Antibody Fv variants against an ASCH domain-containing protein

Target sequence: MAAINFQAQFVGPIERGEKSQTIRKTARVRPGQRLQLYTGMRTKACRKIVSPDPVCTMCHYVHLAPEYITFGDASLFPSADEFARQDGFRDYADMHAWFKDRYGSDHFIGYVIRWEPAA

Starting Fv sequence: VH: EVKLVESGGGLVQPGGSLSLSCAASGFTFSKYYMTWVRQPPGKALEWLALIENEDDGETTEYSASVKGRFTISRDNSQSILYLQMNALRAEDSATYYCTREMLAFSSFLYWGQGTTLTVSS VL: DIQMTQSPASLSVSVGETVTITCRATKNIYGPWAWYQQKQGRSPQLLVYALGFLADGVPSRFSGSGSGTQFSLRINSLQSEDFGNYYCQHEDMSLWTFGGGTKLEIK

Predicted starting complex, target first:
């Protein structure tokens, strides 16, 4: 079971089932394990976003490049803009800029984590 | 200049405990993932533990060989990384390195000079 | 769990030769890999990482490549300062594994 913190802007989309994936630098979970989705983690405002804890359906290597996204299996990958929208960004340019600002590089290597939306 | 300096190594009896520290300077410590890697004399490198940066929640990961016995932690205000080692065994004898993971990649770019632990009766 | 075999364990070559060191895994490698050099009594130094990027200050005679179950380090036109130990590294599901090492010696 893994705990994952989300910035406030992602809480609503997760609660509504519109966002059911996140990209993280480390693999935090395996498919079949449960995820604890939090906001305000390590603060007095800490709370779970959804209950019961959703089940991870995917944890897969991802490479974010300046103008494209690479998976190991391209059949799991929609267009880069659609992928970014599923992660809660306006489009891929928006997503790429966010990761570049946070991690300081035009390239980012990490993991896509997906879960079953709450019912 | 990025600098990592390990300390706290020494001679310990089997079953004993020891805490290592790593003083970091030359970069914004809280922004980076930090790791511990060890190397027994004349042998290969072995990754032990990782702790995430502040923004990503400081979550920890451990190799199977040390999980449950070792604890990685960090003090971002002092820029110090720690490794608490309990239930030490002879096979834990090694040089221990503090490393900084690359922010956007999962490779270890900066390394300290190491501190040596010997576990012997 | 991915098991890795690094080969050769040792290699004796002359300055100016080209060498290749290989790591093989028991299953496909999707995650990032890296190569480190370590001189006796010194800390490891990153040479090549993910996508074939060279770490700052590493000469272009070093290159890395990989696909499937295998990734390799190539050293073209070997120089006297290149002798030492080399370790591969792979990360999968946030578990880092190093190869057993290759000792590169002058012939």
């Amino acid at each position: 079971m893994a705990a994952i913190n989300f910035q406030a802007q992602f809480v609503g989309p997760i609660e509504r089932g519109e966002k059911s994936q996140t990209i993280r630098k480390t693999a935090r979970v395996r498919p079949g394990q449960r995820l604890q989705l939090y906001t305000g983690m390590r603060t007095k405002a800490c709370r779970k976003i959804v209950s019961p804890d959703p089940v991870c359906t995917m944890c897969h290597y991802v490479h974010l490049a300046p103008e494209y996204i690479t998976f190991g299996d391209a059949s799991l990958f929609p267009s880069a803009d659609e992928f970014a929208r599923q992660d809660g960004f306006r489009d891929y340019a928006d997503m790429h800029a966010w990761f570049k600002d946070r991690y300081g590089s035009d390239h980012f290597i990490g993991y896509v984590i997906r879960w079953e939306p709450a019912a | 200049e990025v600098k990592l300096v390990e300390s706290g190594g020494g001679l310990v009896q089997p079953g004993g405990s020891l805490s290592l520290s790593c003083a970091a300077s030359g970069f914004t410590f809280s922004k980076y993932y930090m790791t511990w890697v060890r190397q027994p004399p004349g042998k290969a490198l072995e990754w032990l533990a990782l702790i995430e940066n502040e923004d990503d929640g400081e979550t920890t990961e451990y190799s199977a060989s040390v999980k449950g016995r070792f604890t990685i932690s960090r003090d971002n205000s002092q820029s110090i990384l720690y490794l608490q080692m309990n239930a030490l065994r002879a096979e834990d004898s090694a040089t221990y390195y503090c490393t900084r993971e690359m922010l956007a990649f999962s490779s270890f770019l900066y390394w300290g000079q190491g501190t040596t632990l010997t576990v012997s009766s | 769990d991915i098991q890795m075999t690094q080969s050769p364990a040792s290699l004796s070559v002359s300055v100016g030769e080209t060498v290749t060191i290989t790591c093989r895994a028991t299953k496909n490698i999707y995650g990032p890999w890296a190569w480190y050099q370590q001189k006796q009594g010194r800390s490891p130094q990153l040479l090549v990482y993910a996508l074939g990027f060279l770490a700052d200050g590493v000469p272009s005679r070093f290159s890395g490549s990989g696909s499937g179950t295998q990734f390799s380090l190539r050293i073209n036109s070997l120089q006297s300062e290149d002798f030492g130990n080399y370790y591969c590294q792979h990360e999968d599901m946030s578990l880092w594994t190093f190869g057993g090492g290759t000792k590169l010696e002058i012939k």

The site on this ASCH domain-containing protein takes in a basic stretch from Arg24 to Arg30, helical residues Arg102 and Tyr103, and a largely aromatic patch of Tyr61, His63, His107, Ile109 and Tyr111. At the start, CDR-H2 presents acidic side chains to the arginines, CDR-H3 spans Lys25 and Ile109, and the light chain covers much of the aromatic patch.

Antibody residues carry the prefix H: (heavy) or L: (light), target residues carry none, and numbering runs sequentially along each chain. All structures and binding effects here come from computation, not experiment. Each trial is built on and compared with the reference, the best design up to that point.

The first trial is H:Ser106Pro in CDR-H3, and the model suggests that it leaves affinity higher than before. Serine only grazes Lys25, whereas proline rests against Ile109, and H:Ala104 gains contact with Phe108. Hydrogen bonds from the H:Asp55 backbone to Arg102 and from H:Asp56 to Tyr103 disappear, but the added nonpolar packing may outweigh them. This design becomes the reference.

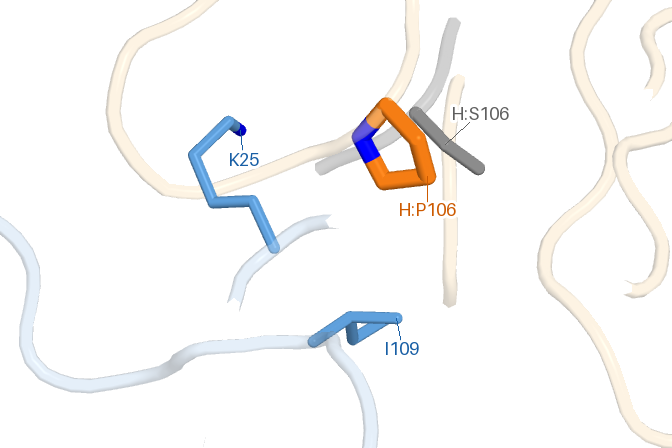
H:Ser106Pro beside Lys25 and Ile109, with the old side chain in gray, the new one in orange and target residues in blue. Here and below, any dashes link polar atoms that lie close in one sampled model; the text goes by what most predictions agree on, which may be fewer bonds.

With H:Leu103Val in CDR-H3, the target is predicted to be engaged far worse than by the reference. Both residues lie against Tyr103, but the backbone hydrogen bond to Lys25 is absent with valine. A shorter side chain that branches next to the backbone may seat the loop poorly. Leucine stays.

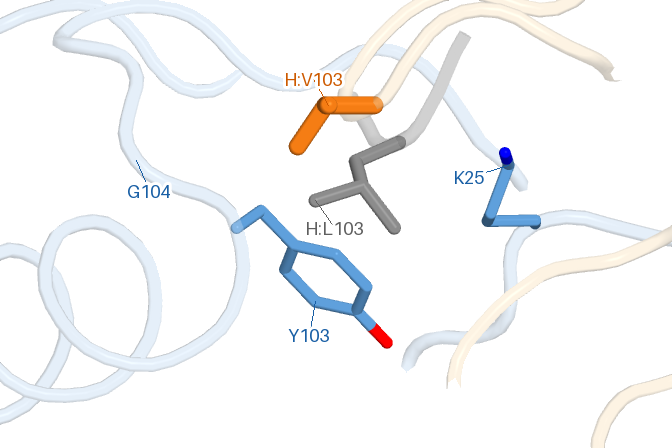
H:Leu103Val with Lys25, Tyr103 and Gly104.

The computed affinity conferred by H:Asp55Tyr in CDR-H2 roughly equals that of the reference. The backbone hydrogen bond to Asn5 survives, and the ring adds contact with Arg102. That packing may simply offset the loss of a negative charge near a basic surface. The swap is not kept.

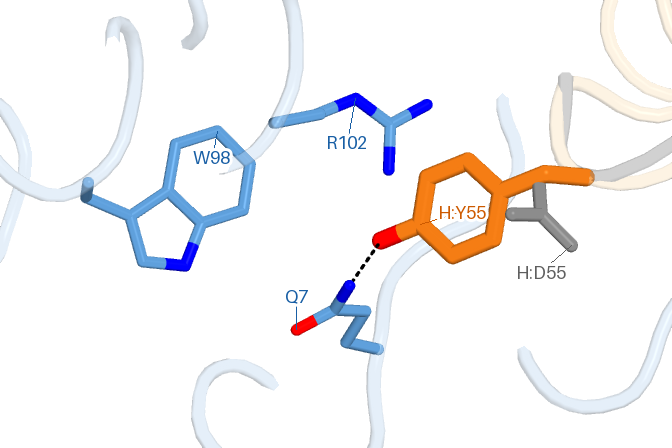
H:Asp55Tyr with Gln7, Trp98 and Arg102.

Should L:Ser94Tyr be made in CDR-L3, recognition of the target is expected to deteriorate. Serine touches Thr26 and hydrogen-bonds to the Ala27 backbone. Tyrosine spreads over Thr26, Ala27 and Arg28 but gives up that bond, suggesting that a small polar group fits this backbone better than a broad ring. Serine is retained.

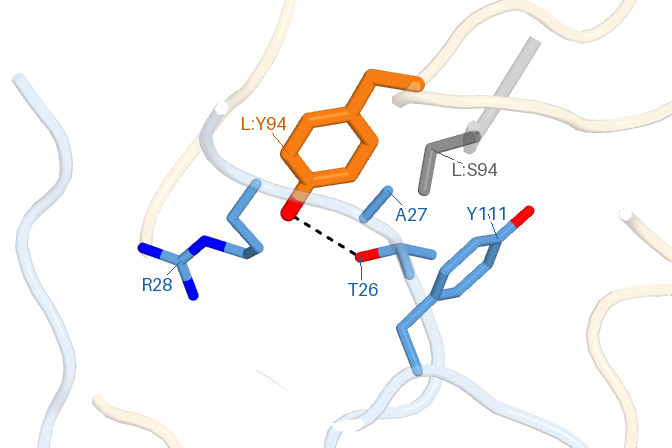
L:Ser94Tyr with Thr26, Ala27, Arg28 and Tyr111.

The model suggests that H:Phe105Leu in CDR-H3 leaves affinity much lower than before. Leucine still reaches His107 and Ile109, but the backbone hydrogen bond that phenylalanine makes to Lys25 is gone. The flat ring probably fills this space in a way that also positions the main chain. Phenylalanine stays.

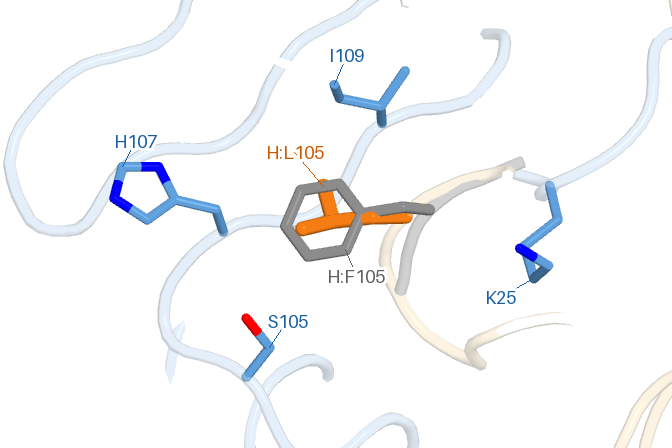
H:Phe105Leu with Lys25, Ser105, His107 and Ile109.

With H:Asp56Leu in CDR-H2, modelled engagement of the target is worse than with the reference. Aspartate forms a salt bridge with Arg24, while leucine merely leans on it. A bulky nonpolar group is probably a poor neighbour for that charge, and the swap is dropped.

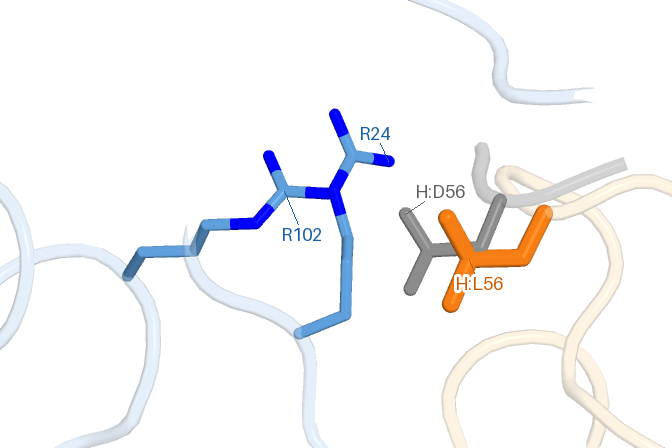
H:Asp56Leu with Arg24 and Arg102.

The predicted affinity conferred by L:Pro32Ala in CDR-L1 exceeds that of the reference. Proline packs against Tyr61 and Ile109, and alanine hardly reaches either, but neighbouring L:Gly31 gains a backbone hydrogen bond to Tyr61. Removing the proline ring plausibly lets the loop settle more comfortably against the target. The reference now carries L:Ala32 along with H:Pro106.

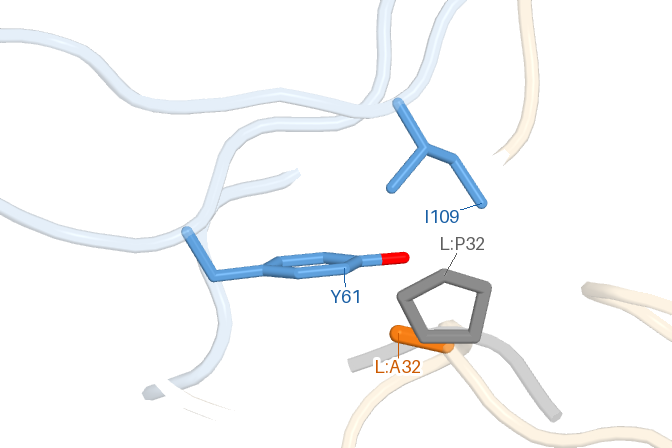
L:Pro32Ala with Tyr61 and Ile109.

Should H:Tyr33Asp in CDR-H1 and H:Asp56Thr in CDR-H2 be made together, recognition is predicted to continue essentially unaltered. The tyrosine's packing on Lys25 and Thr26 dwindles to a light touch, as does the contact with Arg102, which is the salt-bridge partner of H:Asp56 in this reference. The contacts do not explain why these losses are tolerated, and the two effects cannot be separated. Neither swap is kept.

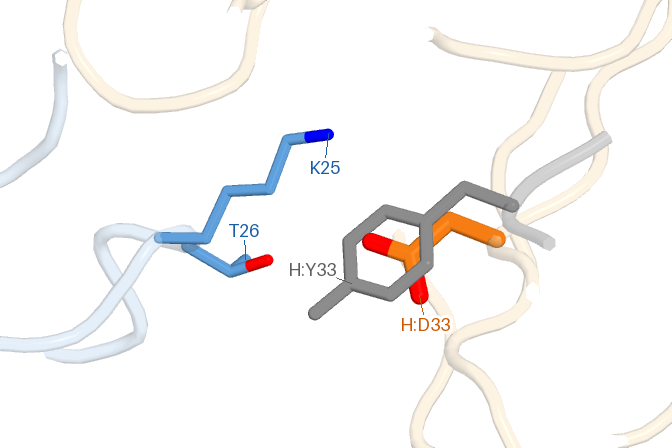
H:Tyr33Asp with Lys25 and Thr26.

The model suggests that L:Gly31Phe in CDR-L1 with L:Met93Trp in CDR-L3 leaves affinity about where it was. Phenylalanine keeps the backbone bond to Tyr61 and adds contact with His63. Tryptophan preserves methionine's contacts with Ala27, Arg30 and Cys59 and its backbone bond to Tyr111, but trades packing on Tyr111 for Val29. Elsewhere, the H:Asp55 backbone bonds to Asn5 and H:Glu58 meets Arg42. The larger rings seem to fit without net benefit, and the reference stands.

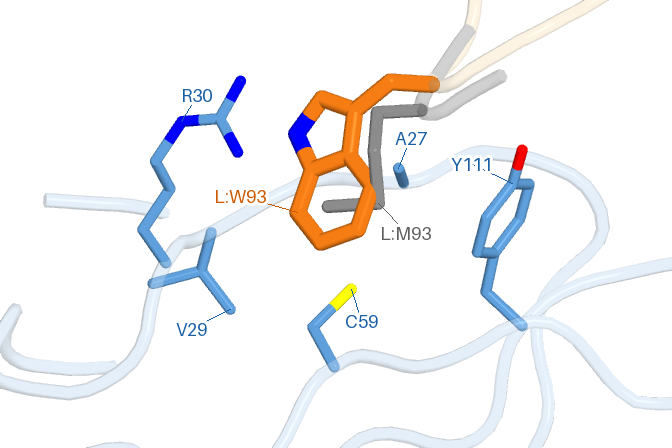
L:Met93Trp with Ala27, Val29, Arg30, Cys59 and Tyr111.

With L:Gly31Arg and L:Ser94Asn in place, the target is predicted to be engaged about as well as by the reference. Arginine retains the backbone bond to Tyr61, lies against His63 and hydrogen-bonds to Thr70. Asparagine packs on Thr26 and Ala27 and, unlike the earlier tyrosine, keeps serine's bond to the Ala27 backbone. L:Asn28 gains a hydrogen bond to Asp73, and the Asn5 and Arg42 contacts appear again. The new polar bonds may only repay the cost of displacing water. The pair is set aside.

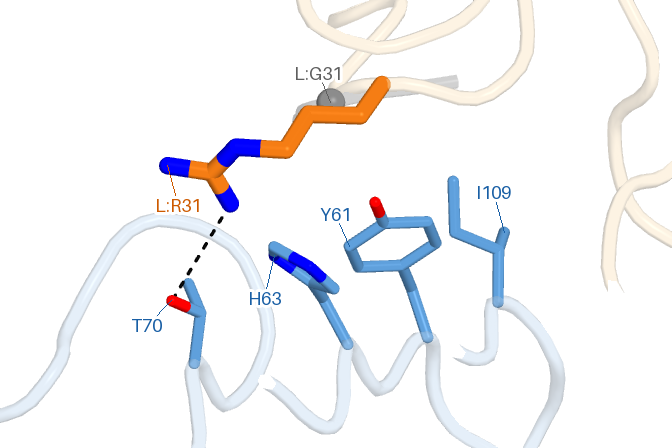
L:Gly31Arg with Tyr61, His63, Thr70 and Ile109.

The computed affinity conferred by L:Ala32Leu about matches that of the reference. Leucine packs on Tyr61, which alanine only skims, L:Leu51 picks up Ile109, and the Asn5 and Arg42 contacts recur. Since small and large side chains fare alike here, the earlier gain probably comes from removing proline. Alanine remains.

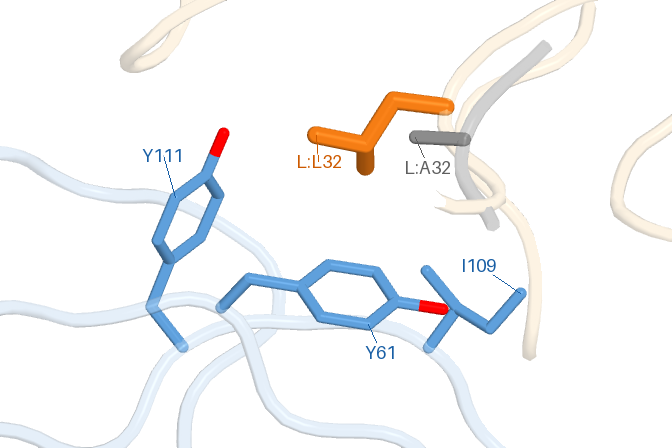
L:Ala32Leu with Tyr61, Ile109 and Tyr111.

Should H:Glu101Trp be made in CDR-H3, recognition is expected to deteriorate. Tryptophan covers Lys25 and Thr26 but cannot replace glutamate's salt bridge to Lys25, and H:Met102 and H:Phe105 both lose their backbone hydrogen bonds to that lysine. The acid appears to organize a wider network around Lys25, and it stays.

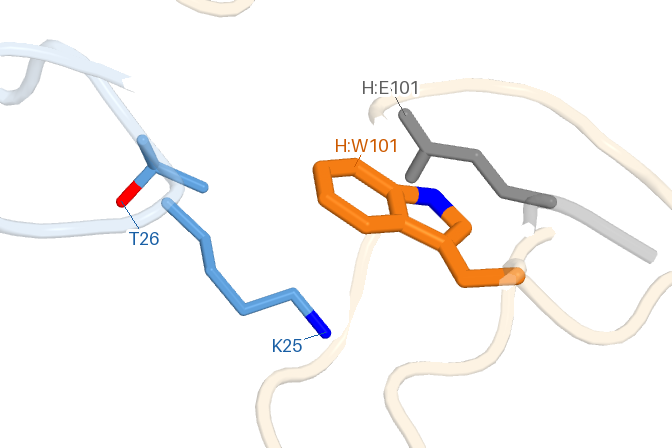
H:Glu101Trp with Lys25 and Thr26.

The model suggests that L:Gly31Ile leaves affinity close to where it was. Isoleucine packs on His63 and Ile109, but glycine's backbone bond to Tyr61 is lost, along with the contact between L:Leu51 and His63. This looks like an even exchange, implying that the Tyr61 bond is replaceable. Glycine is retained.

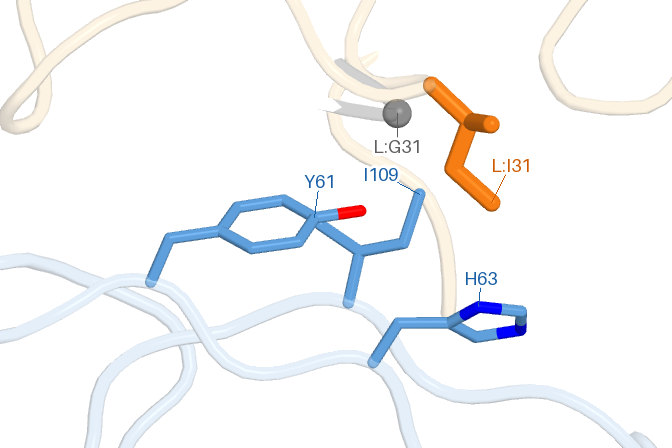
L:Gly31Ile with Tyr61, His63 and Ile109.

With H:Pro106Ser, a return to the starting residue, and L:Trp96Arg in CDR-L3, the target is predicted to be engaged better than by the reference. Serine gives up proline's packing on Ile109 and just brushes Lys25. Arginine lightly touches Lys25 and Thr26, where tryptophan has no lasting target contact. L:Met93 gains Arg28 and loses Cys59, and the Asn5 and Arg42 contacts return. H:Leu103 loses its backbone bond to Lys25, and L:Ser94 its side-chain bond to Ala27, so neither bond alone is likely to explain the earlier setbacks at those positions. These contacts offer no clear reason for the gain, and neither swap can be credited alone. Both are carried forward.

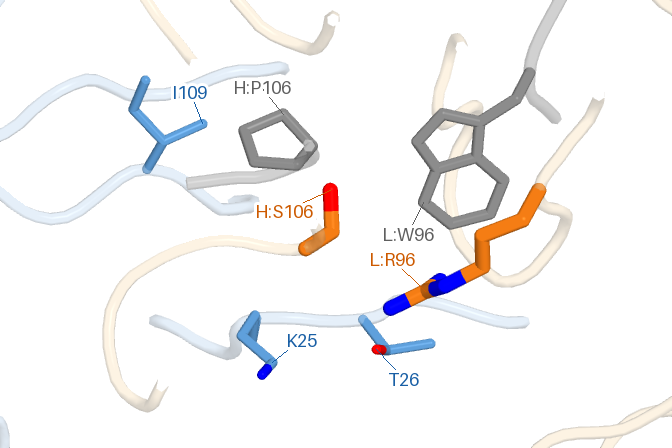
H:Pro106Ser and L:Trp96Arg with Lys25, Thr26 and Ile109.

This design is the best overall. It differs from the start only by L:Pro32Ala and L:Trp96Arg, and its predicted binding is far better, with a confidently modelled interface.

Final Fv sequence: VH: EVKLVESGGGLVQPGGSLSLSCAASGFTFSKYYMTWVRQPPGKALEWLALIENEDDGETTEYSASVKGRFTISRDNSQSILYLQMNALRAEDSATYYCTREMLAFSSFLYWGQGTTLTVSS VL: DIQMTQSPASLSVSVGETVTITCRATKNIYGAWAWYQQKQGRSPQLLVYALGFLADGVPSRFSGSGSGTQFSLRINSLQSEDFGNYYCQHEDMSLRTFGGGTKLEIK

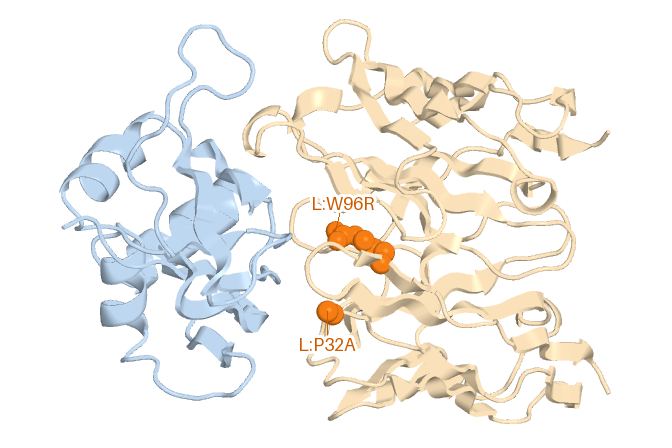
The final complex, with the target in pale blue, the Fv in pale orange and side chains that differ from the start as orange spheres.

For this target, the predictions favor a CDR-H3 that holds Lys25 and the nearby aromatic surface: an acid at H:101 for the salt bridge, leucine at H:103 against Tyr103, and phenylalanine at H:105 against His107 and Ile109. In the final model, acidic H:Glu52, H:Asp55, H:Asp56 and H:Glu58 pair with Arg28, Arg102, Arg24 and Arg42 respectively, although H:55 also accepts tyrosine. L:Glu91 and L:Met93 hold Tyr111, while L:Leu51 and L:Phe53 cover His63 and His107.

The predictions also favor alanine or leucine over proline at L:32, a small polar residue at L:94, and arginine at L:96 in the company of H:Ser106. Position L:31 is permissive. The swaps to avoid are those that shrink H:Leu103 or H:Phe105, or put bulky, largely nonpolar groups at H:56, H:101 or L:94. Extra contact from a larger side chain is not by itself a sign of better predicted binding.